# A nanobody against 4'-phosphopantetheinyl transferase

The target is 4'-phosphopantetheinyl transferase from Alkalibaculum bacchi: MIYRYLLPNIAEKLGARQYHLLGEKLLSLALYEEKGIVYEREDIVKNQWGKPRLKKHLHIHYNITHSNNLLMCAIADVDVGIDVEKIREFNYCAALKVCSGDELYCINNGADKDRAFFKYWTLKESYVKAIGTGISYSMKEVNFIIESNEKIYCNKSNCSFRIIEDSKDYIAAICLINY

The starting nanobody, numbered sequentially along its chain: QVQLVESGGGLVQAGDSLRLSCAASGRTFSTSLAGWFRQALGKEREFVAVISRRGNRTYYTDSVKGRFTISRDNAKNTVYLQMNSLKPEDTAVYYCARFEIEPSPSEDERIIYAYWGQGTQVTVSS

All structures and changes in binding described here are computed predictions, not measurements.

## CDR3 and the target's N-terminal strand

The first variant has glutamine in place of the nanobody's Arg110, and predicted affinity decreases. This CDR3 arginine lies against target Met1 and Tyr3, pairs its backbone with target Ile2 and Arg4, and forms a salt bridge to target Glu34. Glutamine is shorter and neutral, and either difference could matter, but the variant cannot be placed reliably on the target. The starting sequence remains the working design.

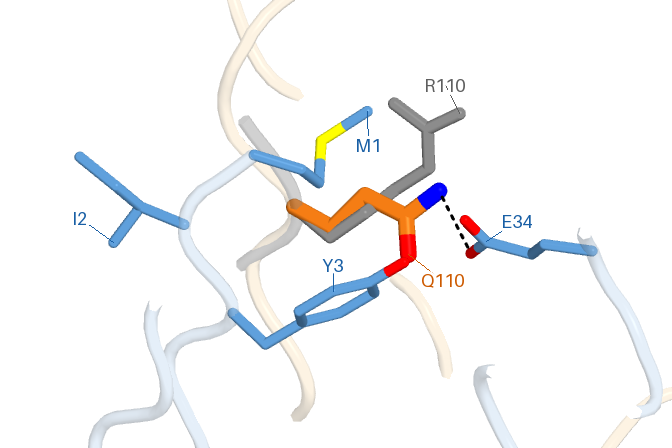
Glutamine (new side chain, orange) in place of Arg110 (old side chain, gray), with target Met1, Ile2, Tyr3 and Glu34 in blue. Each close-up shows one of several predicted models, with close polar atoms joined by dashes; the text follows the consensus of the predictions, so the two can differ.

With leucine in place of Arg110, predicted affinity decreases sharply. The binding geometry is again uncertain, but a branched hydrocarbon appears a poor substitute for arginine's long chain and polar tip.

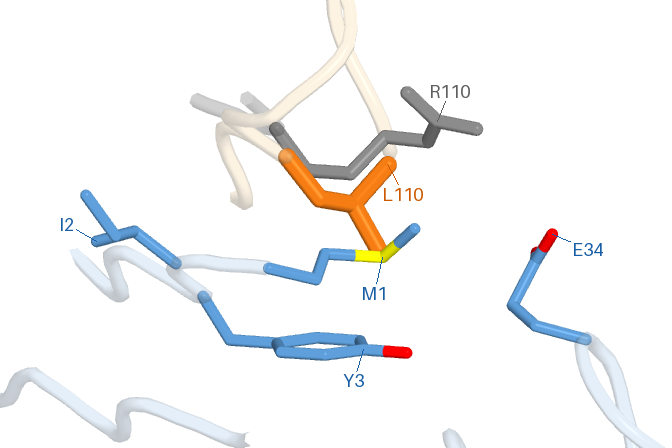
Leucine in place of Arg110, with target Met1, Ile2, Tyr3 and Glu34.

Asparagine in place of Arg57, together with arginine in place of Tyr113, decreases predicted affinity. In the working design, Arg57 of CDR2 rests against target Tyr32 and Val38, while Tyr113 of CDR3 covers target Leu6 and Pro8. Either mutation could weaken this packing, though the new contacts are unresolved.

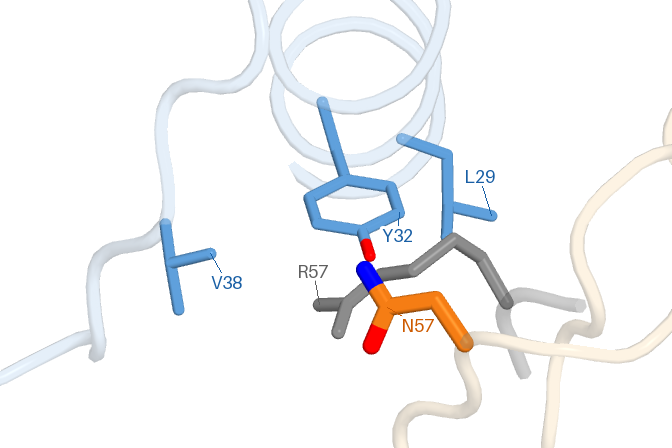
Asparagine in place of Arg57, with target Leu29, Tyr32 and Val38.

Leucine in place of Ile112 decreases predicted affinity. The isoleucine meets target Tyr3 and Tyr5, and its backbone hydrogen-bonds to target Arg4 and Leu6. No dependable complex emerges for leucine. Since the two are equal in size, shape is the likely difference: isoleucine's beta branch favors the extended backbone used in strand pairing.

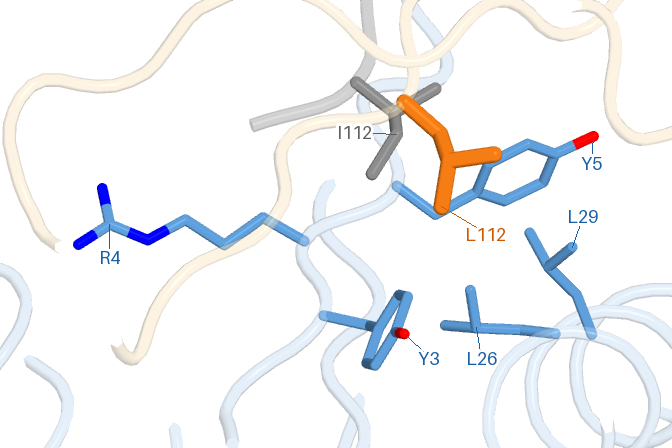
Leucine in place of Ile112, with target Tyr3, Arg4, Tyr5, Leu26 and Leu29.

When glycine stands in place of Tyr113, predicted affinity decreases. The mutation removes the ring that covers target Leu6 and Pro8 and makes the backbone more flexible. Both effects plausibly hurt, although the model is too uncertain to separate them.

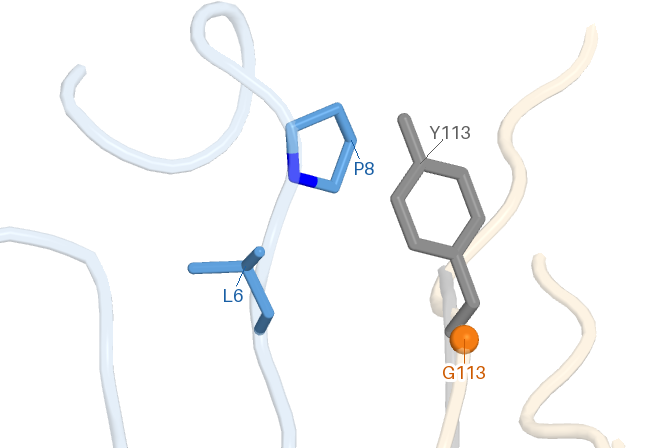
Glycine in place of Tyr113, with target Leu6 and Pro8.

The next variant combines threonine in place of Arg53, methionine in place of Asp108 and glutamate in place of Arg110; predicted affinity decreases. Beforehand, Arg53 of CDR2 only grazes target Glu33, and Asp108 of CDR3 pairs its backbone with target Ile2. Reversing the charge at position 110 could repel target Glu34, but with combined mutations and no settled geometry this remains conjecture.

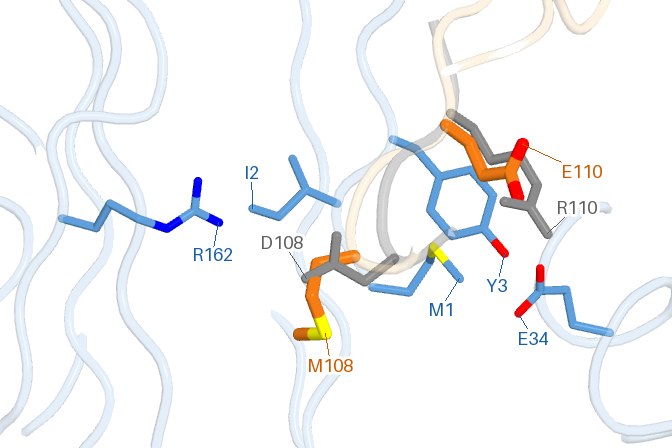
Glutamate in place of Arg110 and methionine in place of Asp108, with target Met1, Ile2, Tyr3 and Glu34.

With aspartate in place of Glu107, proline in place of Asp108 and lysine in place of Tyr113, predicted affinity decreases greatly. Glu107 of CDR3 has only a glancing contact with target Met1 to lose. Proline, which lacks an amide hydrogen and constrains the backbone, may disturb pairing with target Ile2, while lysine removes the ring over target Leu6 and Pro8. The variant's own contacts cannot be assigned.

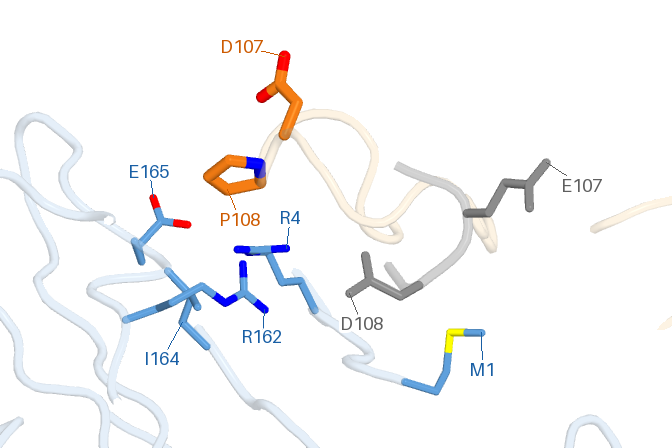
Proline in place of Asp108 and aspartate in place of Glu107, overlaid on the working design's pose, with target Met1, Arg4 and Arg162.

## The CDR loops and the target's leucines

Isoleucine in place of Asn56, leucine in place of Phe99 and glycine in place of Ile111 together decrease predicted affinity steeply. In the working design, Asn56 of CDR2 hydrogen-bonds to target Tyr32; in CDR3, Phe99 meets target Leu7 and Ile111 brushes target Arg4 and Leu6. The variant has no reliable placement, so the loss of an amide, a ring or backbone stiffness could each be responsible.

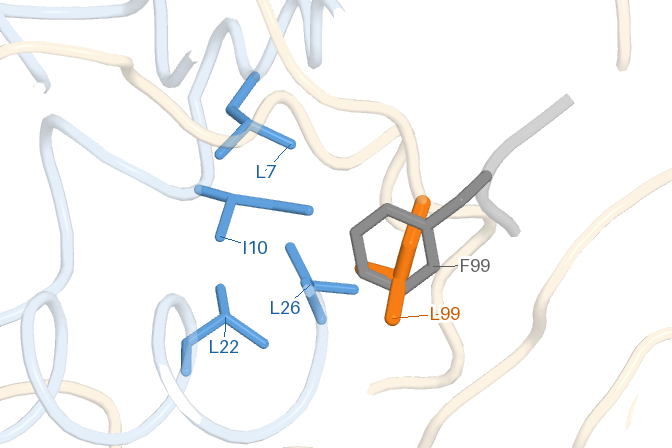
Leucine in place of Phe99, overlaid on the working design's pose, with target Leu7, Ile10, Leu22 and Leu26.

Isoleucine in place of Leu33, in CDR1, increases predicted affinity. Both side chains sit against Leu29 on a target helix, so the contacts alone do not explain the gain; isoleucine's branching may fit this nonpolar surface better. This variant becomes the working design.

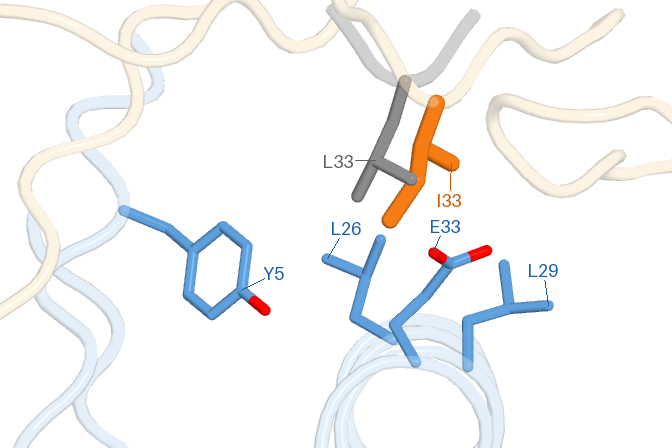
Isoleucine in place of Leu33, with target Tyr5, Leu26, Leu29 and Glu33.

With leucine in place of Phe99 and alanine in place of Asp108, predicted affinity decreases sharply. Phe99 now reaches both Leu7 and Leu26 of the target, whereas Asp108 holds target Ile2 through backbone atoms that alanine also has. This points toward the lost ring, although the mutation is not isolated and the new complex is poorly defined.

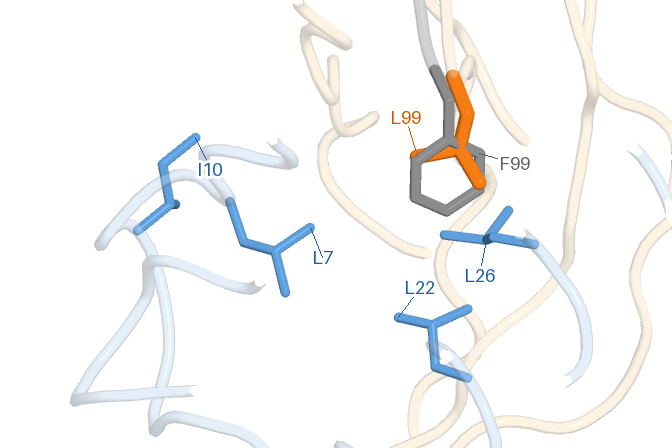
Leucine in place of Phe99, with target Leu7, Ile10, Leu22 and Leu26.

## The paired strand and the nearby glutamates

Proline in place of Arg53, lysine in place of Arg57 and glycine in place of Arg110 bring a large decrease in predicted affinity. In the working design, Arg53 and Arg110 form salt bridges to target Glu33 and Glu34 respectively, which neither replacement can do. Lysine keeps the charge of Arg57 but may fit target Tyr32 and Val38 differently. No trustworthy structure shows which change matters most.

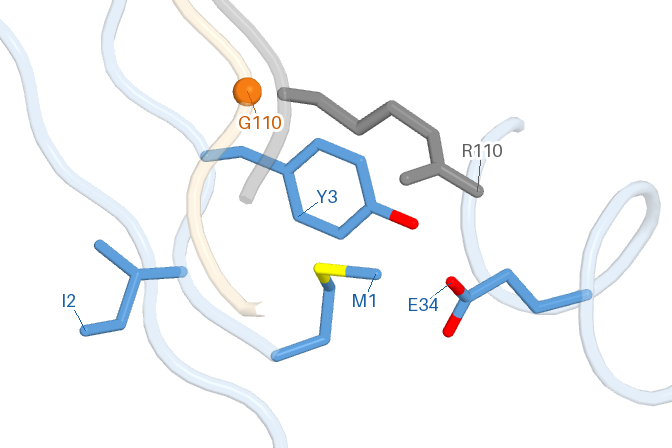
Glycine in place of Arg110, with target Met1, Ile2, Tyr3 and Glu34.

Another variant carries valine in place of Ile33, histidine in place of Asp108 and proline in place of Ile112, and predicted affinity decreases greatly. Its arrangement on the target is unclear. Proline is the chief suspect, since it lacks the amide hydrogen needed to reproduce Ile112's backbone pairing with target Arg4 and Leu6. Valine may also reach target Leu29 less well, and histidine's effect beside target Ile2 is unknown.

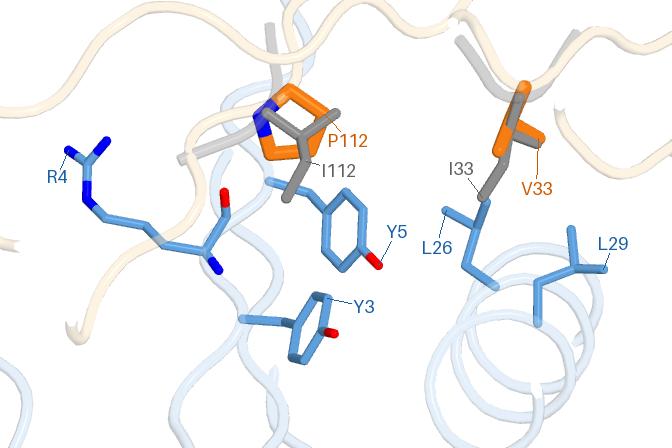
Proline in place of Ile112 and valine in place of Ile33, with target Tyr3, Arg4, Tyr5 and Leu29.

With leucine in place of Ile33, glutamine in place of Asp108 and lysine in place of Arg110, predicted affinity decreases. The backbone bonds at positions 108 and 110 survive, and leucine still meets target Leu29. Lysine keeps target Tyr3 but loses Met1 and the Glu34 salt bridge, and the nanobody's Asn56 no longer rests against target Tyr32. Undoing the earlier gain at position 33 probably contributes too.

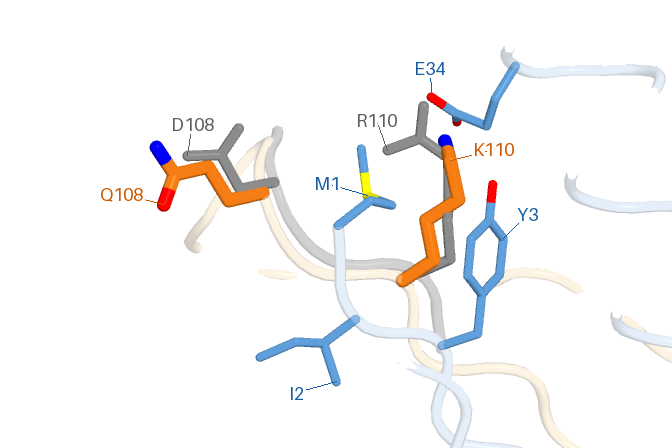
Lysine in place of Arg110 and glutamine in place of Asp108, with target Met1, Ile2, Tyr3 and Glu34.

## CDR2 along the target helix

Glycine in place of Asn56, with asparagine in place of Tyr59, increases predicted affinity. Tyr59 spreads over target Lys25, Ser28 and Leu29, whereas asparagine stays against Lys25 and adds a hydrogen bond to it. Glycine gives up the hydrogen bond and most contact with target Tyr32, but the nanobody's Ser52 now meets that ring, and its Arg53 gains packing and a backbone hydrogen bond with target Glu33. The smaller residues may jointly let CDR2 settle against the helix. Both enter the working design.

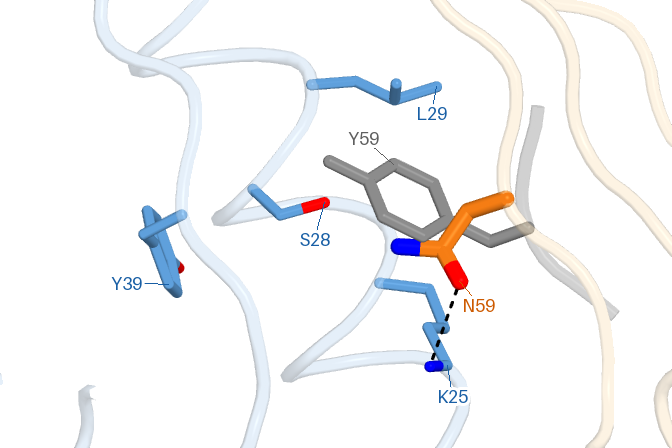
Asparagine in place of Tyr59, with target Lys25, Ser28, Leu29 and Tyr39.

Tyrosine in place of Gly56, with valine in place of Ile111, decreases predicted affinity sharply. Despite its size, the tyrosine only skims target Tyr32, as glycine does. Valine makes firmer contact with target Leu6, but Ser52 loses target Tyr32, and Arg57 loses a salt bridge it has formed to target Glu40. Both losses fall in CDR2, suggesting that bulk at position 56 shifts the loop.

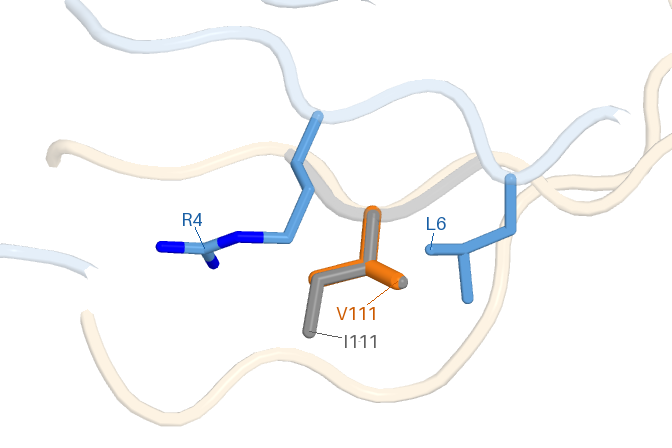
Valine in place of Ile111, with target Arg4 and Leu6.

## Where the target's strand meets its helix

With valine in place of Arg57, leucine in place of Ile101 and tyrosine in place of Ile112, predicted affinity increases. Tyr112 preserves the backbone pairing and the contacts with target Tyr3 and Tyr5, and adds a hydrogen bond to target Glu33. Its neighbor Ile111 settles against target Arg4, while position 101 of CDR3 has no lasting target contact before or after.

Val57 retains target Leu29 and Tyr32 but gives up target Val38, the hydrogen bond to the backbone of Tyr39 and the salt bridge to Glu40. The recent gains at Ser52 and Arg53 also disappear. A tyrosine linking strand and helix plausibly offsets these losses, though no variant isolates it. All three mutations pass into the working design.

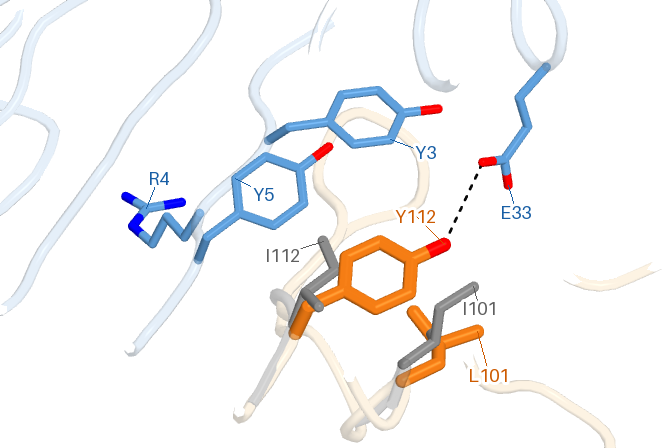
Tyrosine in place of Ile112 and leucine in place of Ile101, with target Tyr3, Arg4, Tyr5 and Glu33.

Phenylalanine in place of Ile51, lysine in place of Arg110 and valine in place of Ala114 together decrease predicted affinity. Position 51 of CDR2 stays at the fringe of target Leu29, and position 114 of CDR3 keeps its backbone bond to target Leu6 and its contact with Leu7. Lysine forms salt bridges to target Glu33 and Glu34, which Arg110 lacks in this working design, and Ile111 gains target Leu6. However, lysine loses target Met1, and Asn59 loses its hydrogen bond to target Lys25. The added charge pairs apparently do not compensate.

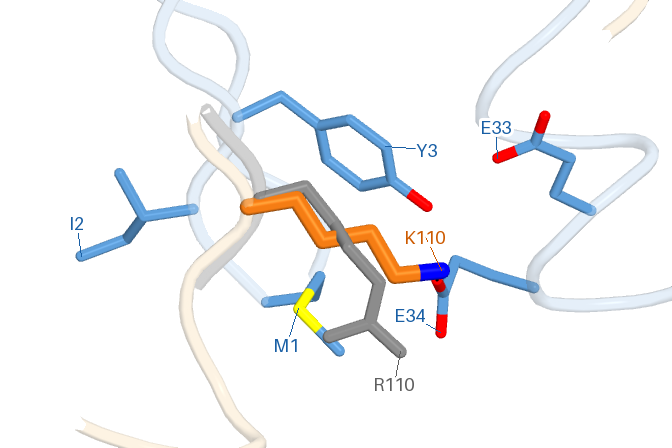
Lysine in place of Arg110, with target Met1, Ile2, Tyr3, Glu33 and Glu34.

## The interface as a whole

The best design carries Ile33, Gly56, Val57, Asn59, Leu101 and Tyr112, and its predicted affinity is far higher than that of the starting nanobody: QVQLVESGGGLVQAGDSLRLSCAASGRTFSTSIAGWFRQALGKEREFVAVISRRGGVTNYTDSVKGRFTISRDNAKNTVYLQMNSLKPEDTAVYYCARFELEPSPSEDERIYYAYWGQGTQVTVSS

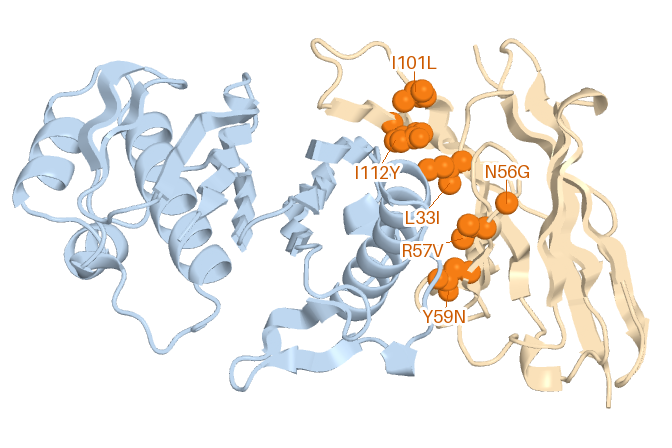
The final complex, with the target pale blue, the nanobody pale orange and side chains that differ from the start as orange spheres.

The predictions favor a CDR3 that pairs with the target's N-terminal strand through the backbone of positions 108, 110, 112 and 114. Arginine is preferred at 110, perhaps for its reach across target Met1 and Tyr3 more than for charge alone. Isoleucine at 112 fares better than leucine, and the best design's tyrosine also reaches target Glu33. Aromatic rings at 99 and 113 suit the nonpolar stretch from target Leu6 to Pro8.

Along the helix, the favored nanobody has isoleucine at 33 against target Leu29, and a compact CDR2 whose mutations are supported only in combination: glycine at 56, valine at 57 and a hydrogen-bonding asparagine at 59. Arg53 supplies a positive charge opposite target Glu33. Framework Phe37, Phe47 and Trp116 add nonpolar contacts, and Asp62 and Glu109 pair with target Arg41 and Arg4, though no variant tests these positions.

The predictions disfavor variants with proline or glycine in the paired stretch of CDR3, a bulky residue at 56, or a replacement for Phe99, Arg110 or Tyr113.